# Antibody recognition of the bacterial protease Prp

The target was Prp, a bacterial ribosomal processing cysteine protease. The site spanned a helix, neighboring strands and their loops, offering both charged and hydrophobic side chains.

Target sequence: MITIDFRELTDNNFCLKIEGHSKSAIKGEDIVCAGVSALAQTLVSGCEAELNAEVSGKLESGLCDIKISANKENFEKLQAVCSVFKFGFRKLAEAYPKHIKLN

Starting antibody Fv: VH: QVQLVESGGGVVQPGRSLRLSCAASGFTLSDYNMHWVRQAPGKGLEWVAIIKRYKDYKYYADSVKGRFTISRDNSKNTLHLQMNSLRAEDTAIYYCARGIGGFGSEIFTNALAVWGQGTTVTVSS VL: QSVLTQPPSVSEAPRQRVTISCSGSSSDSGMDEINWYQQFPGKAPKLLIYYNNERASGVSDRFSGSKSGTSASLAISGLQSEDEAYYYCAAWDTSRRRYVFGGGTKLTVL

Modelled complex:
């Protein structure tokens, strides 16, 4: 079971926490982990690259605990990007309810 | 083998310029945040500058802002520090260091995991 | 300017435990992640601990890190003579976009 927590904290800060990546040989779980990882990596690196966002925290196999923030000029853009990725995580959780829980 | 090697240090007079280089091997330099860190004789570590892995955003310590320029040459896998208007307080060993990097890999957030051996800059009259 | 404060020196006997403190001011809210470096005289620094408490690859489990609020600590257990070095805490200040080192702590093994 993968749990995803994605929320706005304070001004200019968003927090993404993902726990419980599966390493199972079960085919469905491999695809689920890949989908979650692709979204998380793209969000983090994309915000850094395209919005000059600051990223801090841990990003390793089976654990993502990341804060993302932008300056005032890019805050609205960061909010929009985060809304799109939250939609993505929600759709993954709806498609794979046995494997993903979105809090 | 991952390695960083600094060069270009020397003795210069105040007000002159010097250009440091850092040759990277075993990894693609443009995939990583790259830093310069210096250490004056008998003193602690002082961060100097960063060039970010995406779009080459650059930030500097207040002590060098406007005088130093960090850059990289991706075709040569080399990091540079252009140091203009040098002052006696710029006398130090200068290290290059590798920070956060790698899309899709495990990374050390904000940590400087790979360091060069340093190159010495002496600014004296 | 952001500041990380360390004691200038600490000392302890062999095989004992020592801690080295690192504290930021309350105004340094952008520095949540503390890294620790070891430096022998004449050598480049070496990463020991990242993200407050994670050991870098190849670092002995005698080294451990912790953080509570604005205060962080490096602990060294089973102290050995080869642990004599300078130790620096450091953090990326996300609000000011600067990397900050503490002043360094000289560890002496008596």
């Amino acid at each position: 079971m993968i749990t995803i927590d994605f929320r706005e904290l304070t001004d200019n800060n968003f927090c993404l926490k993902i726990e419980g990546h599966s390493k199972s040989a079960i085919k469905g779980e491999d695809i689920v982990c890949a989908g979650v990882s692709a979204l998380a990596q793209t969000l983090v690196s994309g915000c850094e690259a395209e919005l000059n966002a600051e990223v801090s925290g841990k990003l390793e196999s089976g654990l993502c605990d990341i804060k993302i923030s932008a300056n005032k000029e890019n805050f609205e853009k960061l909010q929009a990007v985060c809304s799109v990725f939250k939609f993505g995580f929600r759709k993954l959780a709806e498609a794979y309810p046995k494997h993903i829980k979105l809090n | 083998q991952v390695q960083l090697v600094e060069s270009g240090g020397g003795v210069v007079q105040p007000g002159r310029s010097l250009r440091l280089s850092c040759a990277a091997s075993g990894f693609t330099l443009s995939d990583y945040n790259m830093h310069w860190v210096r250490q004056a004789p008998g003193k602690g570590l002082e961060w100097v500058a960063i060039i970010k892995r995406y779009k080459d955003y650059k930030y500097y310590a207040d002590s060098v802002k406007g005088r130093f320029t960090i850059s990289r040459d991706n075709s040569k896998n080399t990091l540079h520090l252009q140091m203009n208007s040098l002052r006696a307080e710029d006398t130090a060993i200068y290290y290059c260091a590798r920070g956060i990097g790698g899309f899709g890999s495990e990374i050390f957030t904000n940590a400087l995991a790979v360091w060069g051996q340093g190159t010495t800059v002496t600014v004296s009259s | 300017q952001s500041v990380l404060t360390q004691p200038p020196s600490v000392s302890e006997a062999p095989r004992q435990r020592v801690t080295i403190s690192c504290s930021g001011s309350s105004s340094d809210s952008g520095m949540d992640e503390i890294n620790w470096y070891q430096q022998f005289p004449g050598k480049a620094p070496k990463l020991l601990i990242y993200y407050n408490n994670e050991r870098a690859s190849g670092v002995s489990d005698r080294f451990s890190g912790s953080k509570s609020g604005t205060s962080a600590s490096l602990a060294i257990s089973g102290l050995q003579s080869e642990d004599e070095a300078y130790y620096y805490c450091a953090a990326w200040d996300t609000s000011r976009r600067r990397y900050v080192f503490g002043g360094g702590t000289k560890l002496t093994v008596l």

Residues were numbered sequentially along each chain, without an antibody numbering scheme. All structures, and all verdicts on whether binding rose, fell or held, came from computation rather than measurement.

Initially, heavy-chain CDR-H2 met the target from Ser45 to Glu54, CDR-H3 touched Gln41 and Ser45, and the light chain reached Glu54, Lys58 and Lys67. Each variant was made from and compared with the reference, the best design up to that point.

## Light-chain p.Arg97Leu

This CDR-L3 mutation was predicted to leave binding about the same. Arginine had formed a salt bridge with target Glu54 and hydrogen bonds with Asn52, whereas leucine only packed against Glu54. New backbone hydrogen bonds from CDR-H3 to target Gly57 and Leu59 may have compensated. The starting design remained the reference.

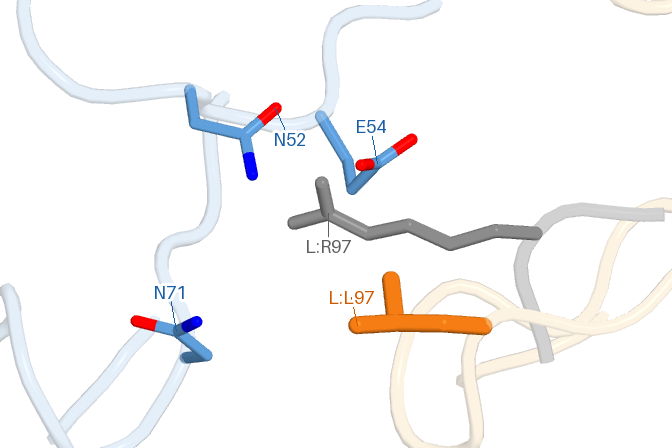
Light-chain p.Arg97Leu near target Asn52, Glu54 and Asn71, with the old side chain gray, the new one orange and target residues blue. Only one of the repeated predictions is pictured each time, with dashes for its possible hydrogen bonds; the text counts only contacts that most of the models share.

## Heavy-chain p.Phe103Val + p.Glu106Tyr + p.Thr109Ile and light-chain p.Asp32Gly

Together these mutations were computed to be neutral and were not kept. In CDR-H3, Val103 gave up phenylalanine's packing on target Gln41 and Ser45, while Tyr106 gained packing and hydrogen bonds with Gln41 and Leu59. Heavy-chain position 109 still only grazed the target, and light-chain Gly32 lost the salt bridge to target Lys67. Gains and losses possibly cancelled.

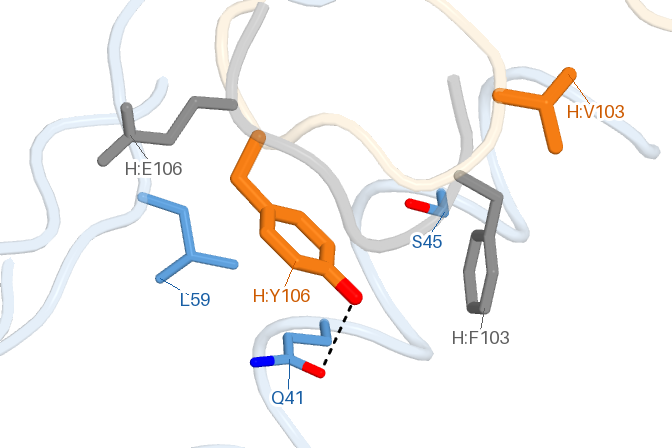
Heavy-chain p.Glu106Tyr and p.Phe103Val near target Gln41, Ser45 and Leu59, with the old binder overlaid on the new pose.

## Heavy-chain p.Tyr54Phe

The modelled interaction held steady. Without its hydroxyl, this CDR-H2 ring lost its hydrogen bond and packing with target Ser45 but still rested on Glu48 and Ala49. The hydroxyl therefore seemed dispensable, although the reference retained tyrosine.

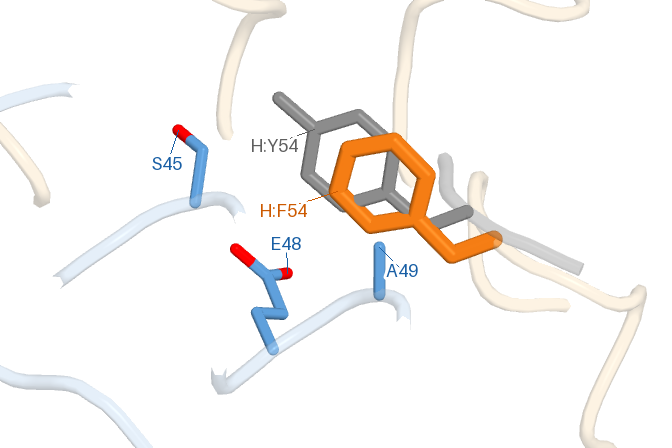
Heavy-chain p.Tyr54Phe beside target Ser45, Glu48 and Ala49.

## Light-chain p.Arg97Trp

This variant was expected to be a stronger binder and became the reference. Tryptophan surrendered arginine's polar bonds to target Asn52 and Glu54, but packed across Glu54, Ser69, Ala70 and Asn71. The pose shifted, and CDR-H3 gained contacts with target Ser56 and Leu59. Since leucine had reached only Glu54 and brought no gain, the breadth of the indole ring probably mattered.

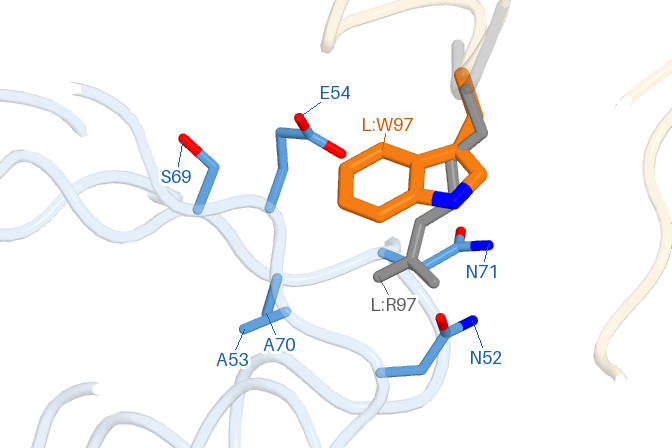
Light-chain p.Arg97Trp among target Asn52, Ala53, Glu54 and Ser69 to Asn71, with the old binder overlaid on the new pose.

## Heavy-chain p.Tyr57Thr + p.Phe108His and light-chain p.Trp92Lys + p.Trp97Leu

The combination was predicted to impair binding and was dropped. Heavy-chain Phe108 had packed against target Val44, Val55, Ser56, Leu59 and Ile66 while bonding to Gly57 backbone to backbone; histidine instead hydrogen-bonded to Glu60. Light-chain Leu97 lost the contacts with target Ser69 to Asn71, and the pose moved.

Heavy-chain Thr57 added a hydrogen bond to target Asn52, and light-chain Lys92 a salt bridge to Glu54. These apparently could not replace the aromatic packing, though no single mutation could be blamed.

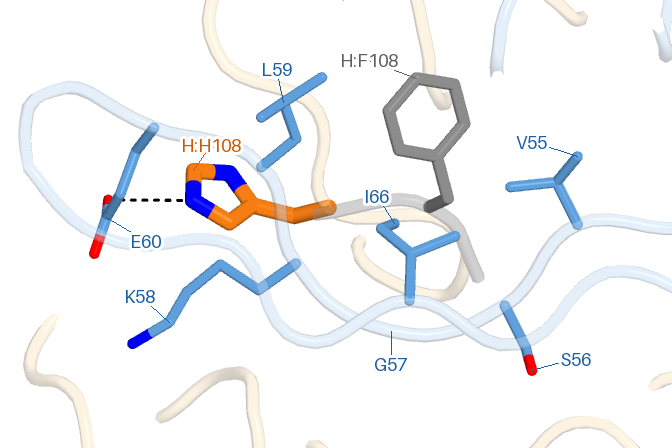
Heavy-chain p.Phe108His near target Val55 to Glu60 and Ile66.

## Heavy-chain p.Asn110Tyr

This CDR-H3 mutation was computed to be unfavorable, so asparagine stayed. It had only brushed target Glu54, whereas tyrosine formed a hydrogen bond there. The contacts did not explain the decline, though the larger ring may have been hard to accommodate.

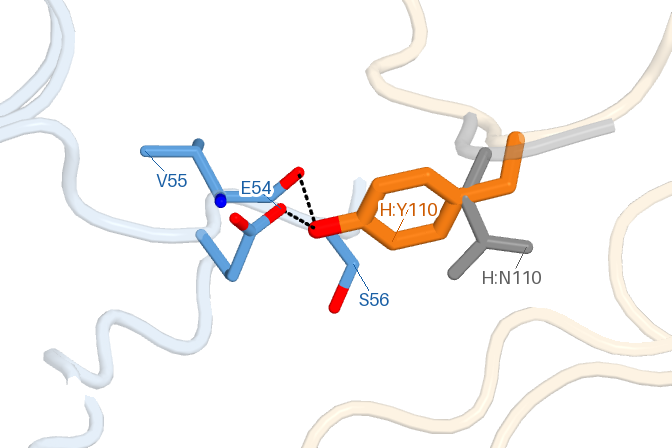
Heavy-chain p.Asn110Tyr beside target Glu54, Val55 and Ser56.

## Heavy-chain p.Lys55Leu + p.Tyr57Ile + p.Phe108Trp + p.Asn110Tyr

The modelled interaction became much weaker, and the set was discarded. Heavy-chain Leu55 exchanged a salt bridge with target Glu50 for packing on Ala49 and Asn52, while Ile57 still touched Asn52. Heavy-chain Trp108 preserved phenylalanine's contacts and added a hydrogen bond to target Glu48. Light-chain packing on target Glu54 and Lys67 diminished. Heavy-chain Tyr110, again bonded to Glu54, had been unfavorable alone; the lost salt bridge or extra bulk may have deepened the decline.

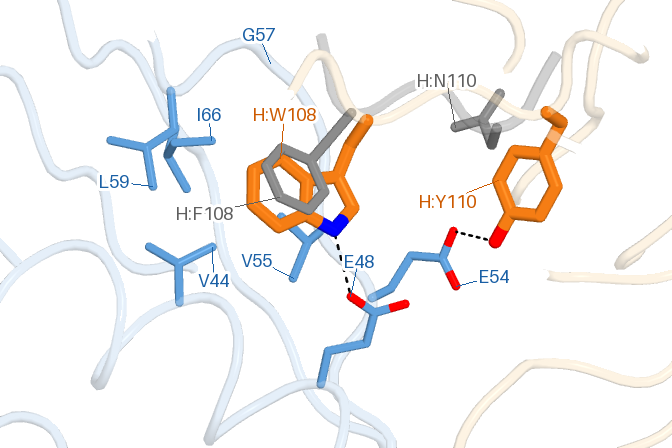
Heavy-chain p.Phe108Trp and p.Asn110Tyr among target Val44, Glu48, Glu54, Val55, Gly57, Leu59 and Ile66.

## Heavy-chain p.Tyr59Trp + p.Phe108Tyr and light-chain p.Asp28Tyr + p.Gly30Asp

These mutations were predicted to improve binding, and all four entered the reference. In CDR-L1, Asp30 formed a salt bridge with target Lys67 where glycine had made no stable contact, while position 28 stayed out of steady contact. Heavy-chain Tyr108 kept phenylalanine's interactions, and Trp59 lost tyrosine's hydrogen bonds to target Asn52 and Asn71. The new charge pair was a plausible contributor but was not tested alone.

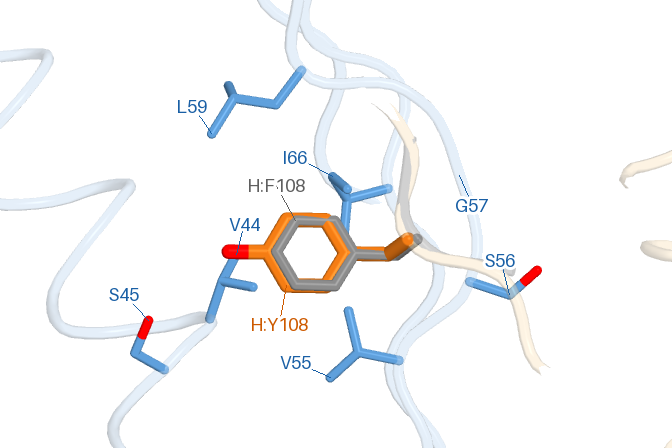
Heavy-chain p.Phe108Tyr among target Val44, Ser45, Val55, Ser56, Gly57, Leu59 and Ile66.

## Heavy-chain p.Tyr108Ser

A far weaker binder was expected, and tyrosine was retained. Serine lost all the ring's packing on target Val44, Val55, Ser56, Leu59 and Ile66, along with the backbone bond to Gly57. The backbone bond from heavy-chain Glu106 to target Leu59 also disappeared. The ring thus appeared to anchor CDR-H3 on this largely hydrophobic patch.

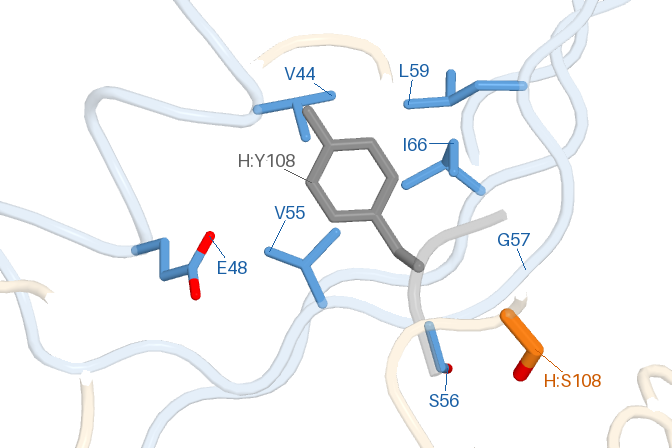
Heavy-chain p.Tyr108Ser near target Val44, Glu48, Val55, Ser56, Gly57, Leu59 and Ile66.

## Heavy-chain p.Tyr57Ala

The mutation was computed to be favorable and was carried forward. Alanine packed on target Asn52, as tyrosine had. Elsewhere in CDR-H2, Lys55 gained a hydrogen bond to the target Glu50 backbone, while Lys52 lost its bonds to Asn52 and Ala53. Removing the ring may have let the loop settle better, although the contacts gave no clear explanation.

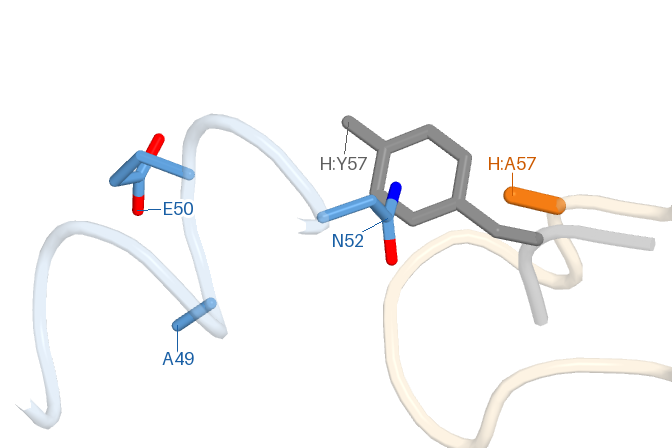
Heavy-chain p.Tyr57Ala beside target Ala49, Glu50 and Asn52.

## Heavy-chain p.Ile107Pro

Proline was predicted to impair binding and was not adopted. It packed on target Lys58, which isoleucine had merely skimmed, but neighboring heavy-chain Glu106 lost its backbone hydrogen bond to target Leu59. Proline restricts backbone geometry and may have pulled CDR-H3 out of alignment with the target strand.

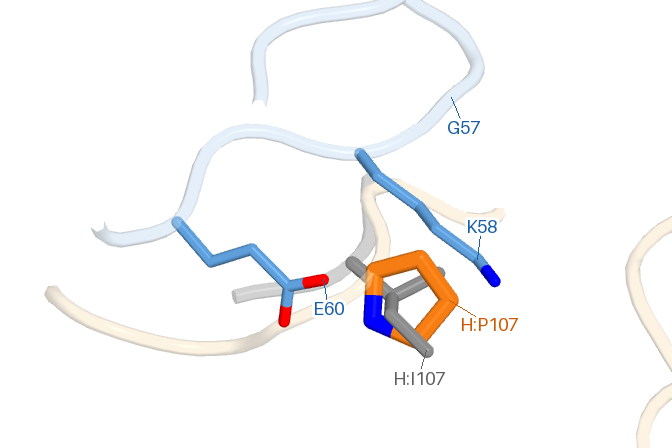
Heavy-chain p.Ile107Pro near target Gly57, Lys58 and Glu60.

## Heavy-chain p.Lys52Val + p.Glu106Arg and light-chain p.Asp32Lys + p.Glu33Tyr

This set was computed to be strongly unfavorable and was rejected. Previously, heavy-chain Lys52 had paired with target Glu54, and heavy-chain Glu106 had contacted Leu59 and Glu60. Light-chain Asp32 had paired with target Lys67, and light-chain Glu33 had hydrogen-bonded to Ser56. The variant could not be placed reliably on the target, so its contacts were unknown. Disrupted charge complementarity was one possible cause.

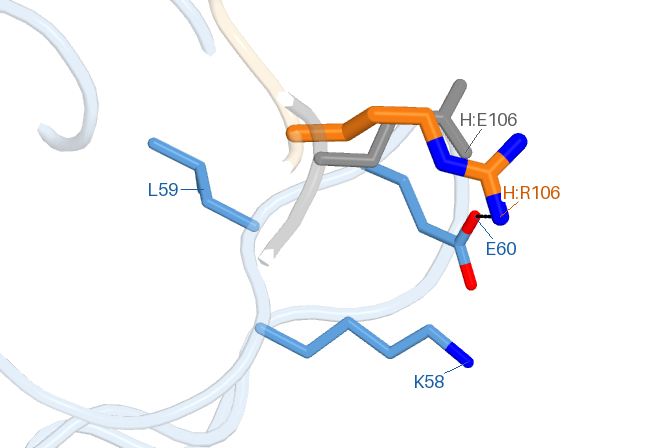
Heavy-chain p.Glu106Arg with target Lys58, Leu59 and Glu60.

## Light-chain p.Trp97Gln

The modelled interaction weakened sharply, so tryptophan stayed. Glutamine scarcely reached target Glu54 and left Ser69, Ala70 and Asn71 uncovered. Light-chain Trp92 and Thr94 gained contacts with target Glu54, but several others vanished. The result supported the idea that this surface rewarded a broad ring.

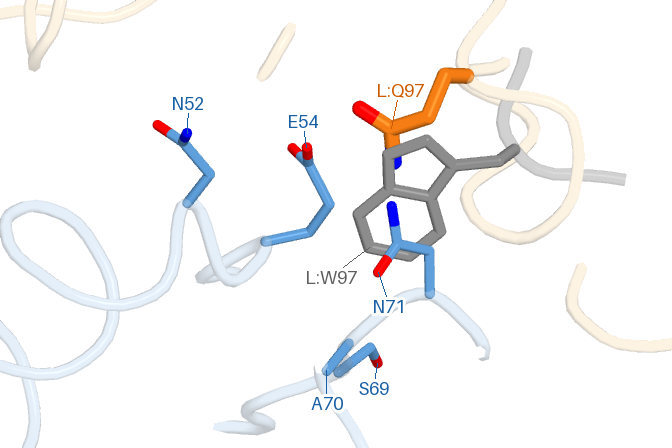
Light-chain p.Trp97Gln near target Asn52, Glu54, Ser69, Ala70 and Asn71.

## Light-chain p.Ser29Val

Predicted binding was essentially unchanged, and the reference stood. This CDR-L1 serine had only grazed target Asn13 and Lys67, and valine made no lasting contact, suggesting a peripheral position.

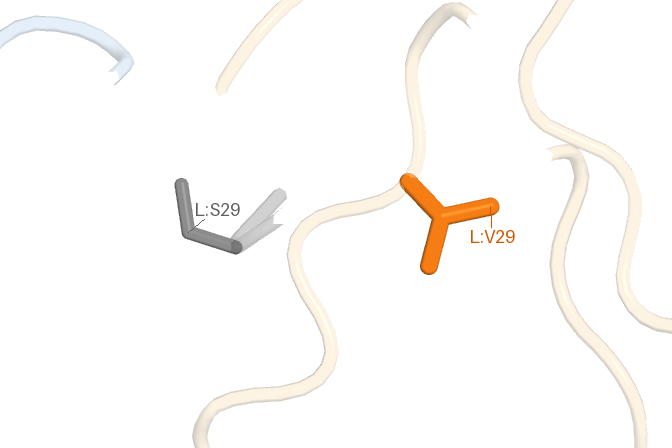
Light-chain p.Ser29Val, with the old binder overlaid on the new pose and no target residue close enough to draw.

## Heavy-chain p.Tyr108Phe

This reversion was expected to bind comparably and did not displace the reference. Phenylalanine lost a hydrogen bond that tyrosine had been making to target Ser45, but preserved the packing and the backbone bond to Gly57. The ring seemed to matter more than its hydroxyl, so the earlier four-mutation gain probably arose elsewhere.

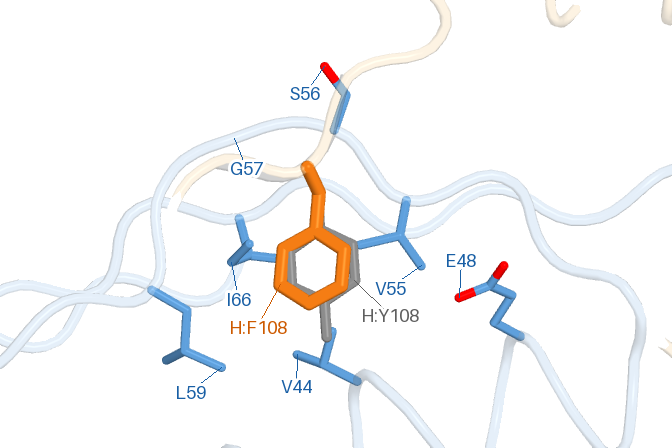
Heavy-chain p.Tyr108Phe among target Val44, Glu48, Val55, Ser56, Gly57, Leu59 and Ile66.

## Light-chain p.Ser29Asn

The mutation was computed to be neutral, and serine was kept. Like valine, asparagine replaced faint contacts with target Asn13 and Lys67 with no steady interaction, so polarity here seemed to matter little.

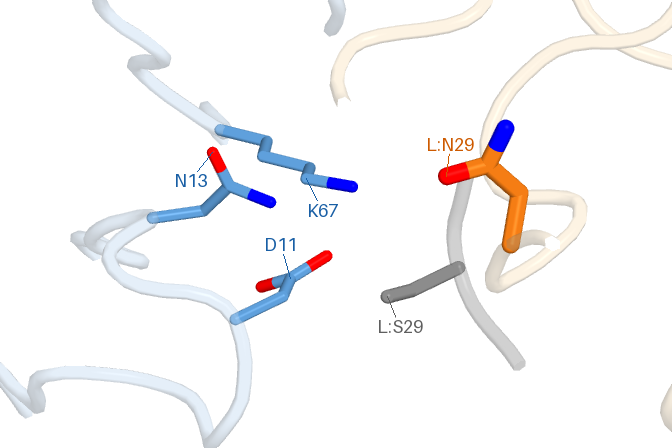
Light-chain p.Ser29Asn near target Asp11, Asn13 and Lys67.

## The resulting design and what Prp favored

The best design carried heavy-chain p.Tyr57Ala + p.Tyr59Trp + p.Phe108Tyr and light-chain p.Asp28Tyr + p.Gly30Asp + p.Arg97Trp. It was expected to be a far stronger binder than the starting antibody, and its interface was modelled with confidence.

Final sequence: VH: QVQLVESGGGVVQPGRSLRLSCAASGFTLSDYNMHWVRQAPGKGLEWVAIIKRYKDAKWYADSVKGRFTISRDNSKNTLHLQMNSLRAEDTAIYYCARGIGGFGSEIYTNALAVWGQGTTVTVSS VL: QSVLTQPPSVSEAPRQRVTISCSGSSSYSDMDEINWYQQFPGKAPKLLIYYNNERASGVSDRFSGSKSGTSASLAISGLQSEDEAYYYCAAWDTSRWRYVFGGGTKLTVL

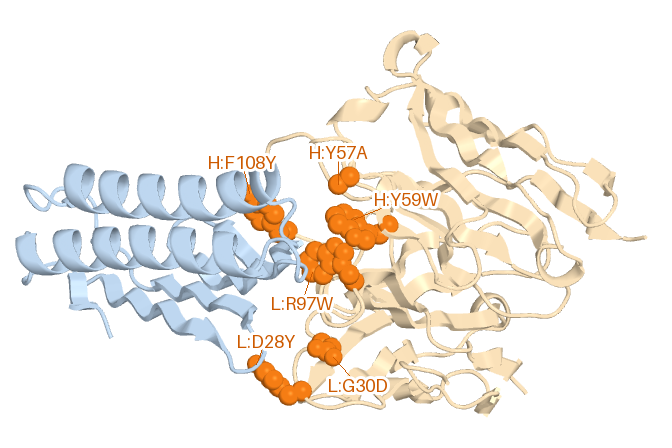
The whole final complex, with the target pale blue, the binder pale orange and side chains that differ from the start as orange spheres.

The predictions favored two aromatic anchors: tyrosine or phenylalanine at heavy-chain 108, on the patch formed by target Val44, Val55, Leu59 and Ile66, and tryptophan at light-chain 97, across target Glu54 and Ser69 to Asn71. They also favored a CDR-H3 backbone able to bond with target Gly57 and Leu59, and alanine over tyrosine at heavy-chain 57.

Complementary charges surrounded the anchors, though these were not tested singly. Heavy-chain Lys52, Arg53 and Lys55 paired with target Glu54, Glu48 and Glu50, respectively, and light-chain Asp32 and Glu54 with target Lys67 and Lys58.

The predictions argued against smaller polar residues at either anchor, proline at heavy-chain 107, tyrosine at heavy-chain 110, and replacing several charged contacts at once. Light-chain 29 and the hydroxyls at heavy-chain 54 and 108 mattered little, and an added hydrogen bond was no guarantee of stronger predicted binding.